# Varying a nanobody against an anti-sigma factor antagonist

The target is an anti-sigma factor antagonist from Pseudonocardiaceae.

Target sequence: MTDGNEPPTTRISDSPGSSTVHVELVSNDEGRITLCGEIDHGVAPQLDDALDQLLAEGADRLVVDFQRLSFFDSACISALVRAHARVTERGGTVKLVNVDQYAHRVLQISGLLPLFDIEPET

Starting nanobody, with each chain numbered sequentially: QLQLVESGGGLVQAGGSLRLSCTASGSSYLMGWFRQGPGKEREFVASILVSTGRSYYVDSVKGRFTISRDNAKNTLYLQMNSLKSEDTAVYYCAALTIINGDASMHWGKGTRVTVSS

Predicted structure:
């Protein structure tokens, strides 16, 4: 069993090409960004846009969900670093969930683990 | 371009200590130490978030190595205690910068640590 969390609805992430960023306000202060498919330089700016939306709605706890992520590169990593900077500047927190062993290792060998609270895939 | 200059490497007996330093020419978001031993791939050792001091270590060095930073001098340290022959490597300083939204990793030239048994 590879999935302990319900993924976001596919209708929001069903844009052509199947790679997208889904955003949801989970509560008054918690927002969720789901990374779907391949998050490269063409898609990574959608993470910035999703964060803009959540911050405008008052969220200060960010959860980034890796369950539907199939690939990510330096552009996605850069977007995650920017998200951390923007959220923590406002006193908030960033948590990464459903991080599989490969994604965890990429973050570890890049030295980025101090930025995030990480909940591994169960 | 961010410049990183390491120092403090040398020859030390097992069980001994060394302190590595890395002076940066400017500010960065995250800094860290990596190492490459003989015949091995470069591996992560420790990192520190510049703004908070939050740090992380690879399991093999936990309790023996301490990463720290002098914010005023833009200088990163790695205090290495209870050294083992397995710690023999070239140690590289690394820094992550964010400039105009672009995150870039920068590397020093490395400093050699040799631990004799």
């Amino acid at each position: 069993m590879t999935d302990g969390n319900e993924p976001p609805t596919t209708r929001i992430s069903d844009s052509p090409g199947s790679s997208t960023v889904h955003v949801e306000l989970v509560s008054n202060d918690e927002g969720r960004i789901t990374l779907c498919g391949e998050i490269d330089h063409g898609v990574a700016p959608q993470l910035d846009d999703a964060l803009d939306q959540l911050l405008a709605e008052g969220a200060d706890r960010l959860v980034v969900d890796f369950q539907r992520l199939s690939f990510f590169d330096s552009a996605c990593i850069s977007a995650l670093v920017r998200a951390h900077a923007r959220v923590t500047e406002r006193g908030g927190t960033v948590k990464l969930v459903n991080v599989d062993q490969y994604a965890h290792r990429v973050l570890q060998i890049s030295g980025l683990l101090p930025l995030f609270d990480i909940e591994p895939e169960t | 371009q961010l410049q990183l200059v390491e120092s403090g490497g040398g020859l030390v007996q097992a069980g001994g200590s060394l302190r590595l330093s890395c002076t940066a020419s400017g500010s960065s978001y995250l800094m860290g130490w990596f190492r490459q031993g003989p015949g091995k791939e470069r591996e992560f050792v420790a990192s520190i978030l510049v703004s908070t001091g939050r740090s992380y270590y690879v399991d093999s060095v936990k309790g023996r190595f301490t990463i720290s930073r002098d914010n005023a001098k833009n200088t990163l340290y790695l205090q290495m205690n209870s050294l083992k022959s397995e710690d023999t490597a070239v140690y590289y300083c690394a820094a992550l910068t964010i400039i105009n939204g672009d995150a870039s990793m920068h590397w020093g030239k490395g400093t050699r640590v040799t631990v004799s048994s």

All structures and binding outcomes here are computed predictions, and none has been measured in an experiment.

## Trial 1: R54K, S55T and A103V

In the starting nanobody, R54 rests against target P114, hydrogen-bonds to the backbone of F116 and forms a salt bridge with D117. Binder S55 grazes target P114, while A103 sits against target S78.

Together, the mutations are predicted to strengthen binding, and this variant becomes the running best. K54 keeps only the P114 contact, T55 has no lasting partner, and V103 reaches target V81 as well as S78. The extra nonpolar contact may outweigh the lost polar ones, but this trial cannot assign credit.

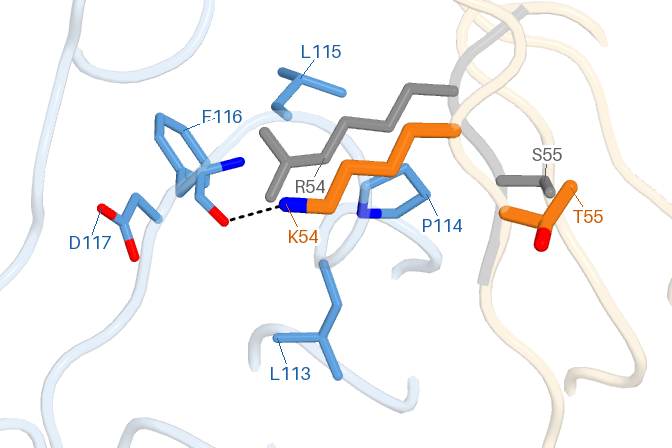
R54K and S55T near target P114, F116 and D117, with old side chains gray, new ones orange and target residues blue. In every panel, a dashed line is a polar contact in that particular model; the text counts only contacts that most of the models share.

## Trial 2: S28T, K54S and I99V

Of these binder residues, only K54 consistently touches the target, at P114.

Predicted binding weakens, so the set is dropped. S54 only brushes P114, and T28 and V99 stay off the interface. Shortening residue 54 is a plausible cause, though the other mutations could act indirectly.

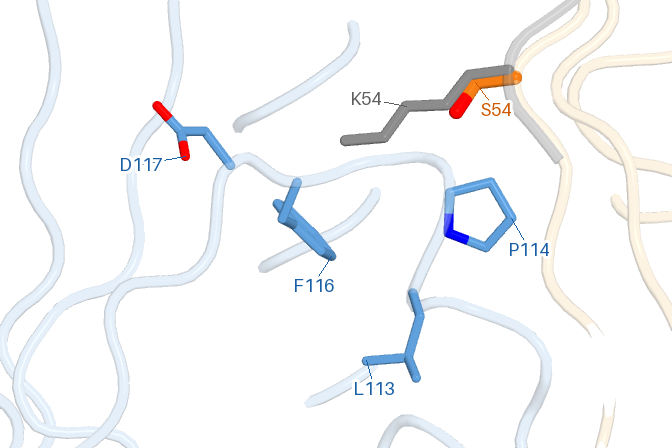
K54S beside target L113, P114, F116 and D117.

## Trial 3: V103A

This mutation restores alanine where the binder's valine lies against target S78 and V81.

The reversal is predicted to weaken binding, and valine stays. Alanine scarcely reaches either residue, and the backbone of binder G101 loses its hydrogen bond to target R82. This isolates a benefit of V103, whose extra methyl groups probably fill space against the target helix and steady the surrounding binder loop.

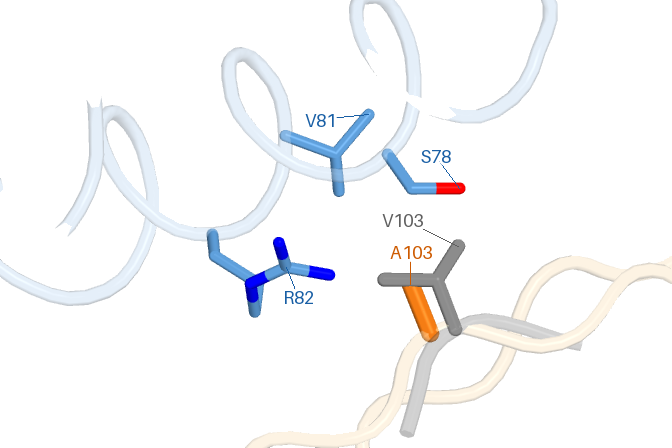
V103A with target S78, V81 and R82.

## Trial 4: L96Y

In the running best, binder L96 makes only glancing contact with target V81 and L112.

Tyrosine leaves predicted binding about the same and is not kept. It does settle against both residues and hydrogen-bond to the backbone of target S110, while binder V103 gains contact with target R82. The added contacts do not explain the flat result, though the cost of taking polar groups out of water may offset them.

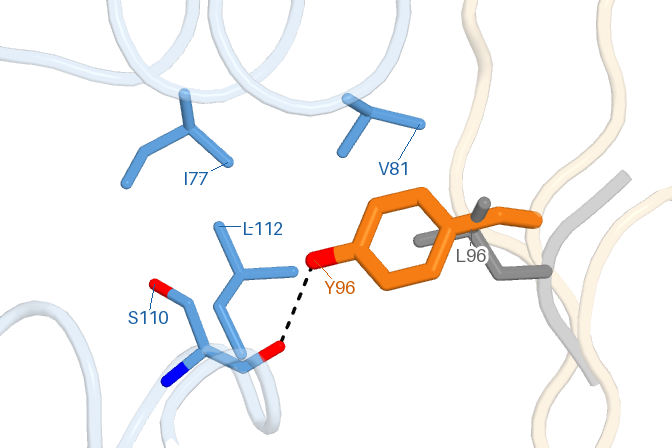
L96Y among target I77, V81, S110 and L112.

## Trial 5: S47H

Binder S47 hydrogen-bonds to the backbone of G111, in a target loop.

Histidine is predicted to weaken binding, so serine remains. The hydrogen bond disappears, and the ring merely skims target G111 and P114. Glycine has no side chain to shield its backbone, and a small hydroxyl group probably exploits that close approach better than a ring can.

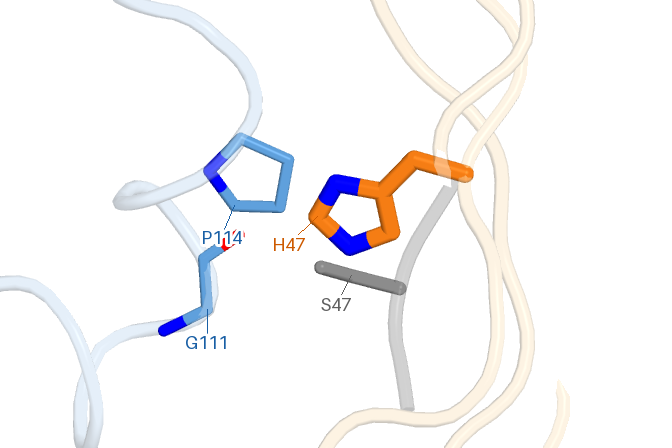
S47H next to target G111 and P114.

## Trial 6: K54R

Binder K54, which touches only target P114, returns to the starting arginine.

The change is predicted to strengthen binding and joins T55 and V103 in the running best. R54 recovers the hydrogen bond to the target's F116 backbone and the salt bridge with D117, and binder L49 gains contact with target H84. Lysine is also positive, so the advantage likely comes from arginine's longer reach and its flat tip, which donates hydrogen bonds in several directions. Trial 1 apparently improved in spite of R54K.

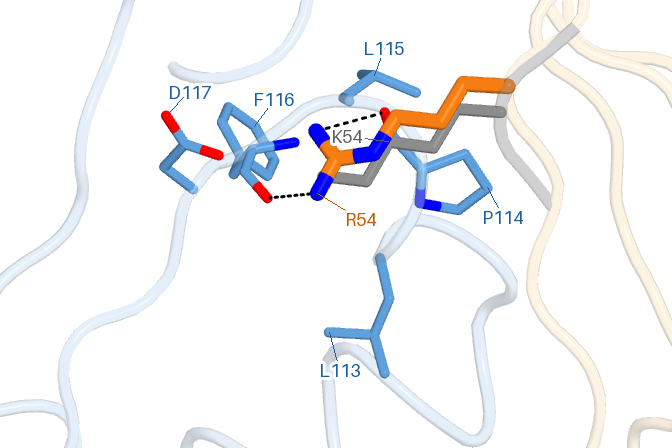
K54R alongside target P114, F116 and D117.

## Trial 7: R54L

Leucine replaces the binder arginine that engages target P114, F116 and D117.

Predicted binding weakens sharply, and R54 is retained. L54 finds no stable contact. Elsewhere, binder S47 stops nestling against target G111 and P114, and binder L49 loses target H84. These wider losses suggest that arginine helps seat the neighboring binder surface too.

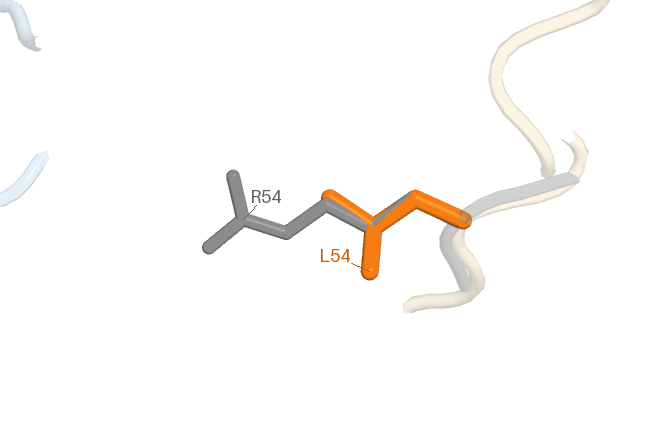
R54L with the old binder overlaid on the new pose, and no target residue close enough to draw.

## Trial 8: Y29L

Binder Y29 lies against target V81, H84, A85 and L115, with hydrogen bonds to H84 and the backbone of A85.

Leucine is predicted to strengthen binding and is carried forward. It touches just H84 and L115. Binder L49 gains target P114, while binder L30 loses target L112 and R54 loses its salt bridge. The contacts alone do not explain the gain. Perhaps a compact hydrophobic side chain lets the surfaces fit with less strain than tyrosine does.

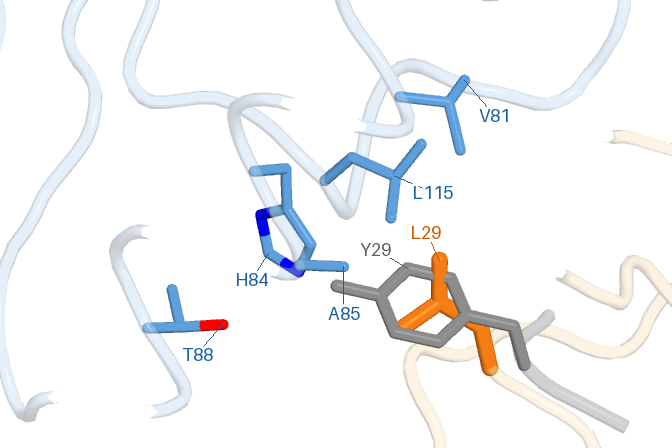
Y29L with target V81, H84, A85 and L115.

## Trial 9: S47K, R54I and T55R

Binder S47 and R54 both touch target P114 and hydrogen-bond to the target backbone, at G111 and F116 respectively. Binder T55 only brushes P114.

This combination is predicted to weaken binding greatly and is discarded. The binder's placement is too uncertain for contacts to be read. Removing both side chains that grip the target backbone is a likely cause, although the individual effects cannot be separated.

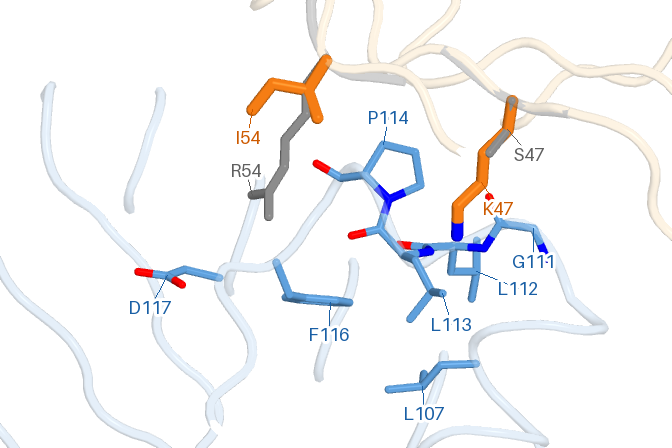
S47K and R54I superimposed on the earlier design's pose, near target G111, P114 and F116.

## Trial 10: L29S

Binder L29, which leans on target H84 and L115, becomes small and polar.

The result is much weaker predicted binding, so leucine stays. S29 makes no persistent contact, and binder L49 loses target H84, although binder L30 regains target L112. The benefit of replacing tyrosine evidently has a limit: this position seems to need some hydrophobic bulk.

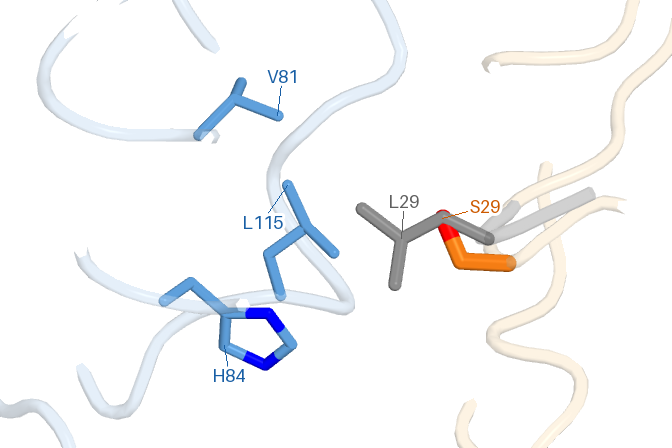
L29S near target V81, H84 and L115.

## Trial 11: S47I

Binder S47 fits against target G111 and P114 while hydrogen-bonding to the G111 backbone.

Isoleucine is predicted to weaken binding severely, leaving the running best unchanged. No reliable bound arrangement emerges. The branched side chain cannot form serine's hydrogen bond and probably crowds the loop. Together with histidine's result, this points to a tight spot suited to a small polar residue.

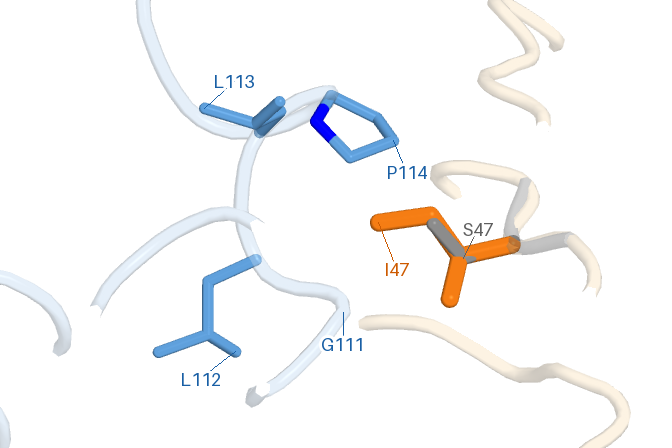
S47I placed on the earlier design's pose, beside target G111, L112, L113 and P114.

## Trial 12: L30I

Binder L30 rests on target P114 and L115. Isoleucine has the same atoms but branches closer to the backbone.

Predicted binding becomes far weaker, and the mutation is dropped. I30 touches L112 and P114 but no longer L115. Binder L49 also loses target H84, and binder I98 loses target V81. Shape seems to matter here as well as hydrophobicity, with the moved branch perhaps shifting how the whole surface sits.

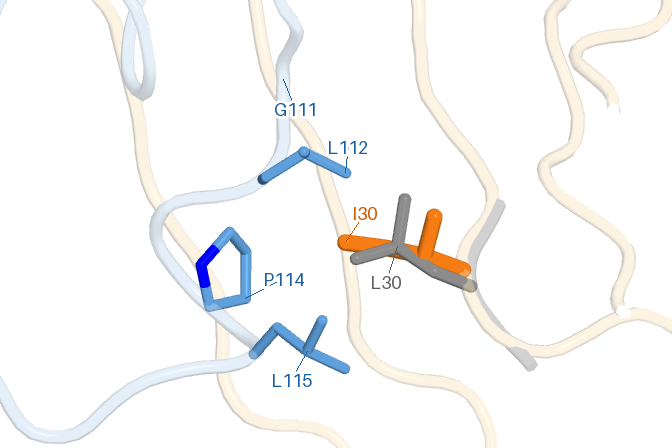
L30I among target L112, P114 and L115.

## Trial 13: L49T, I98W and V103D

Binder L49 contacts target H84, P114 and L115. Binder I98 meets target V81 and R82, and binder V103 meets target S78 and V81.

The set is predicted to weaken binding substantially and is not adopted. The complex cannot be modelled with confidence. Threonine may cover too little, tryptophan may crowd the helix, and aspartate may bury a charge beside V81, but none can be singled out.

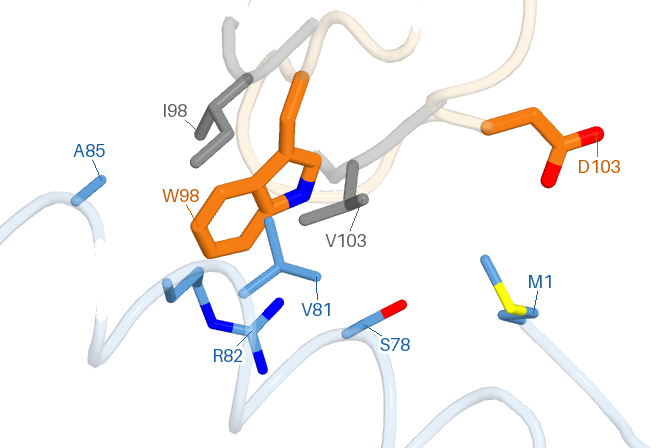
I98W and V103D overlaid on the earlier design's pose, with target S78, V81, R82 and A85.

## Trial 14: L29I

Isoleucine now replaces binder L29, which touches target H84 and L115.

Predicted binding is essentially unchanged, and the running best keeps leucine. I29 makes only light contact with target V81 and L115, so close packing on H84 from this position appears dispensable. Unlike position 30, position 29 seems to accept a medium-sized hydrophobic residue of either shape.

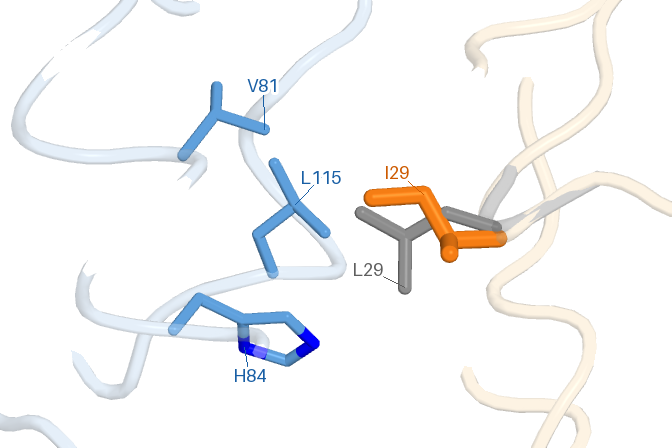
L29I beside target V81, H84 and L115.

## Trial 15: S51K

Binder S51 has no regular partner on the target.

Lysine makes little difference to predicted binding and is not carried forward. It just grazes target T88. The position probably lies at the rim of the interface, where a long, charged side chain can remain in water.

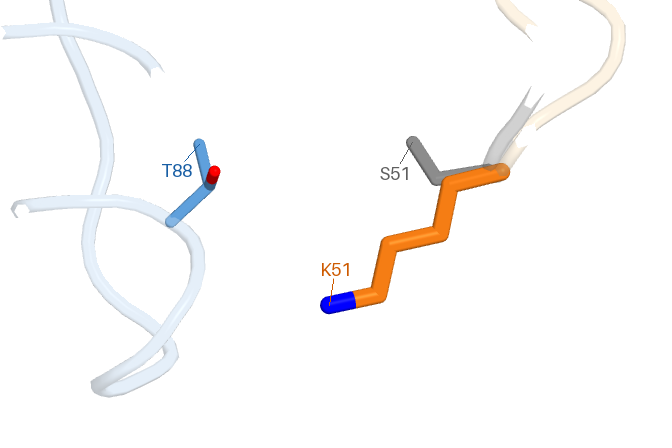
S51K near target T88.

## Trial 16: R54N

In the running best, binder R54 lies against target P114 and hydrogen-bonds to the F116 backbone.

With asparagine, binding is predicted to weaken markedly, so arginine stays. N54 still touches P114, but the hydrogen bond is gone and binder L49 loses target H84. Asparagine can donate hydrogen bonds, yet is probably too short to make this one. The running best already lacks the D117 salt bridge, which suggests that reaching the backbone matters in its own right.

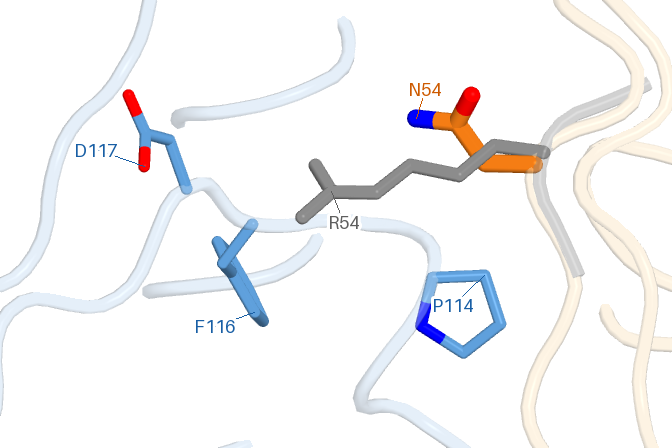
R54N with target P114, F116 and D117.

## Trial 17: L49E, G101N and V103T

Binder L49 spans target H84, P114 and L115. The backbone of binder G101 hydrogen-bonds to target R82, and binder V103 covers target S78 and V81.

Predicted binding weakens greatly, and all three mutations are set aside. There is no dependable placement to inspect. Glutamate may put a charge on a largely nonpolar patch, asparagine may restrict a loop shape that glycine allows, and threonine adds polarity near V81. Any of these could contribute.

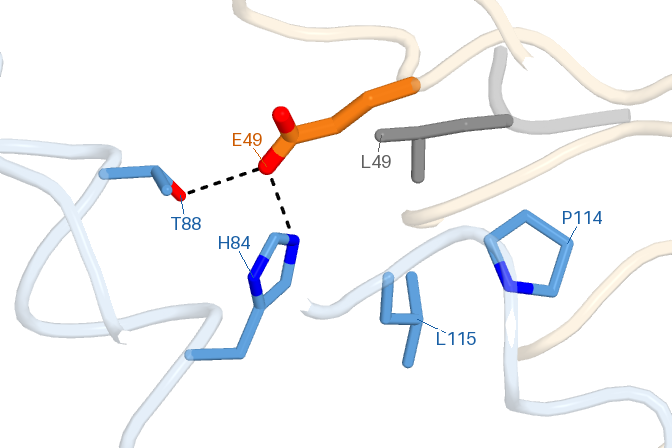
L49E mapped onto the earlier design's pose, near target H84, P114 and L115.

## What this target wants from a binder

The best design overall comes from trial 8. It differs from the start by Y29L, S55T and A103V, and is predicted to bind far more strongly, with a confidently modelled interface. Y29L and A103V each have support from single mutations, whereas S55T is never tested alone.

Final sequence: QLQLVESGGGLVQAGGSLRLSCTASGSSLLMGWFRQGPGKEREFVASILVSTGRTYYVDSVKGRFTISRDNAKNTLYLQMNSLKSEDTAVYYCAALTIINGDVSMHWGKGTRVTVSS

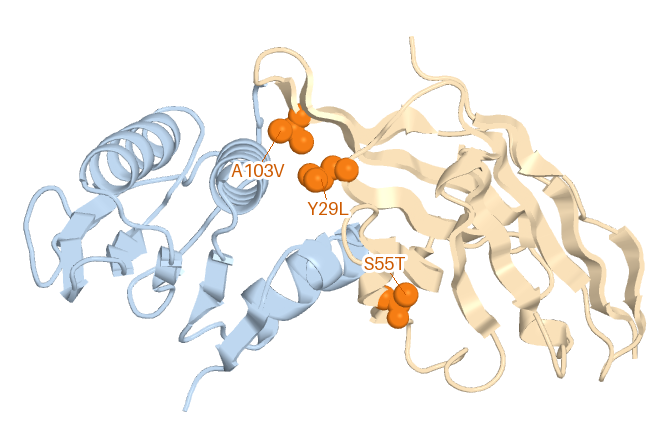
The final complex, with the target pale blue, the binder pale orange and the side chains that differ from the start as orange spheres.

Along the target stretch from G111 to F116, the predictions favor hydrogen bonds to the backbone from side chains of suitable length: a small serine at binder position 47 and a long arginine at 54. Nearby, binder F44 touches target I109 and G111, and binder Y56 touches target Q108, L113 and P114, though neither is varied.

Around target H84, P114 and L115, they favor medium-sized hydrophobic residues: leucine or isoleucine at binder position 29, and leucine over isoleucine at 30. Against target S78 and V81, valine is preferred to alanine at 103. Binder L49, L96, I98 and G101 complete the interface, although 49, 98 and 101 are changed only in combinations.

The predictions argue against bulk at 47, shorter replacements for arginine at 54 and serine at 29. More tentatively, they disfavor polar or charged residues at 49 and 103. Extra contacts alone bring no predicted gain, as tyrosine shows at both 29 and 96.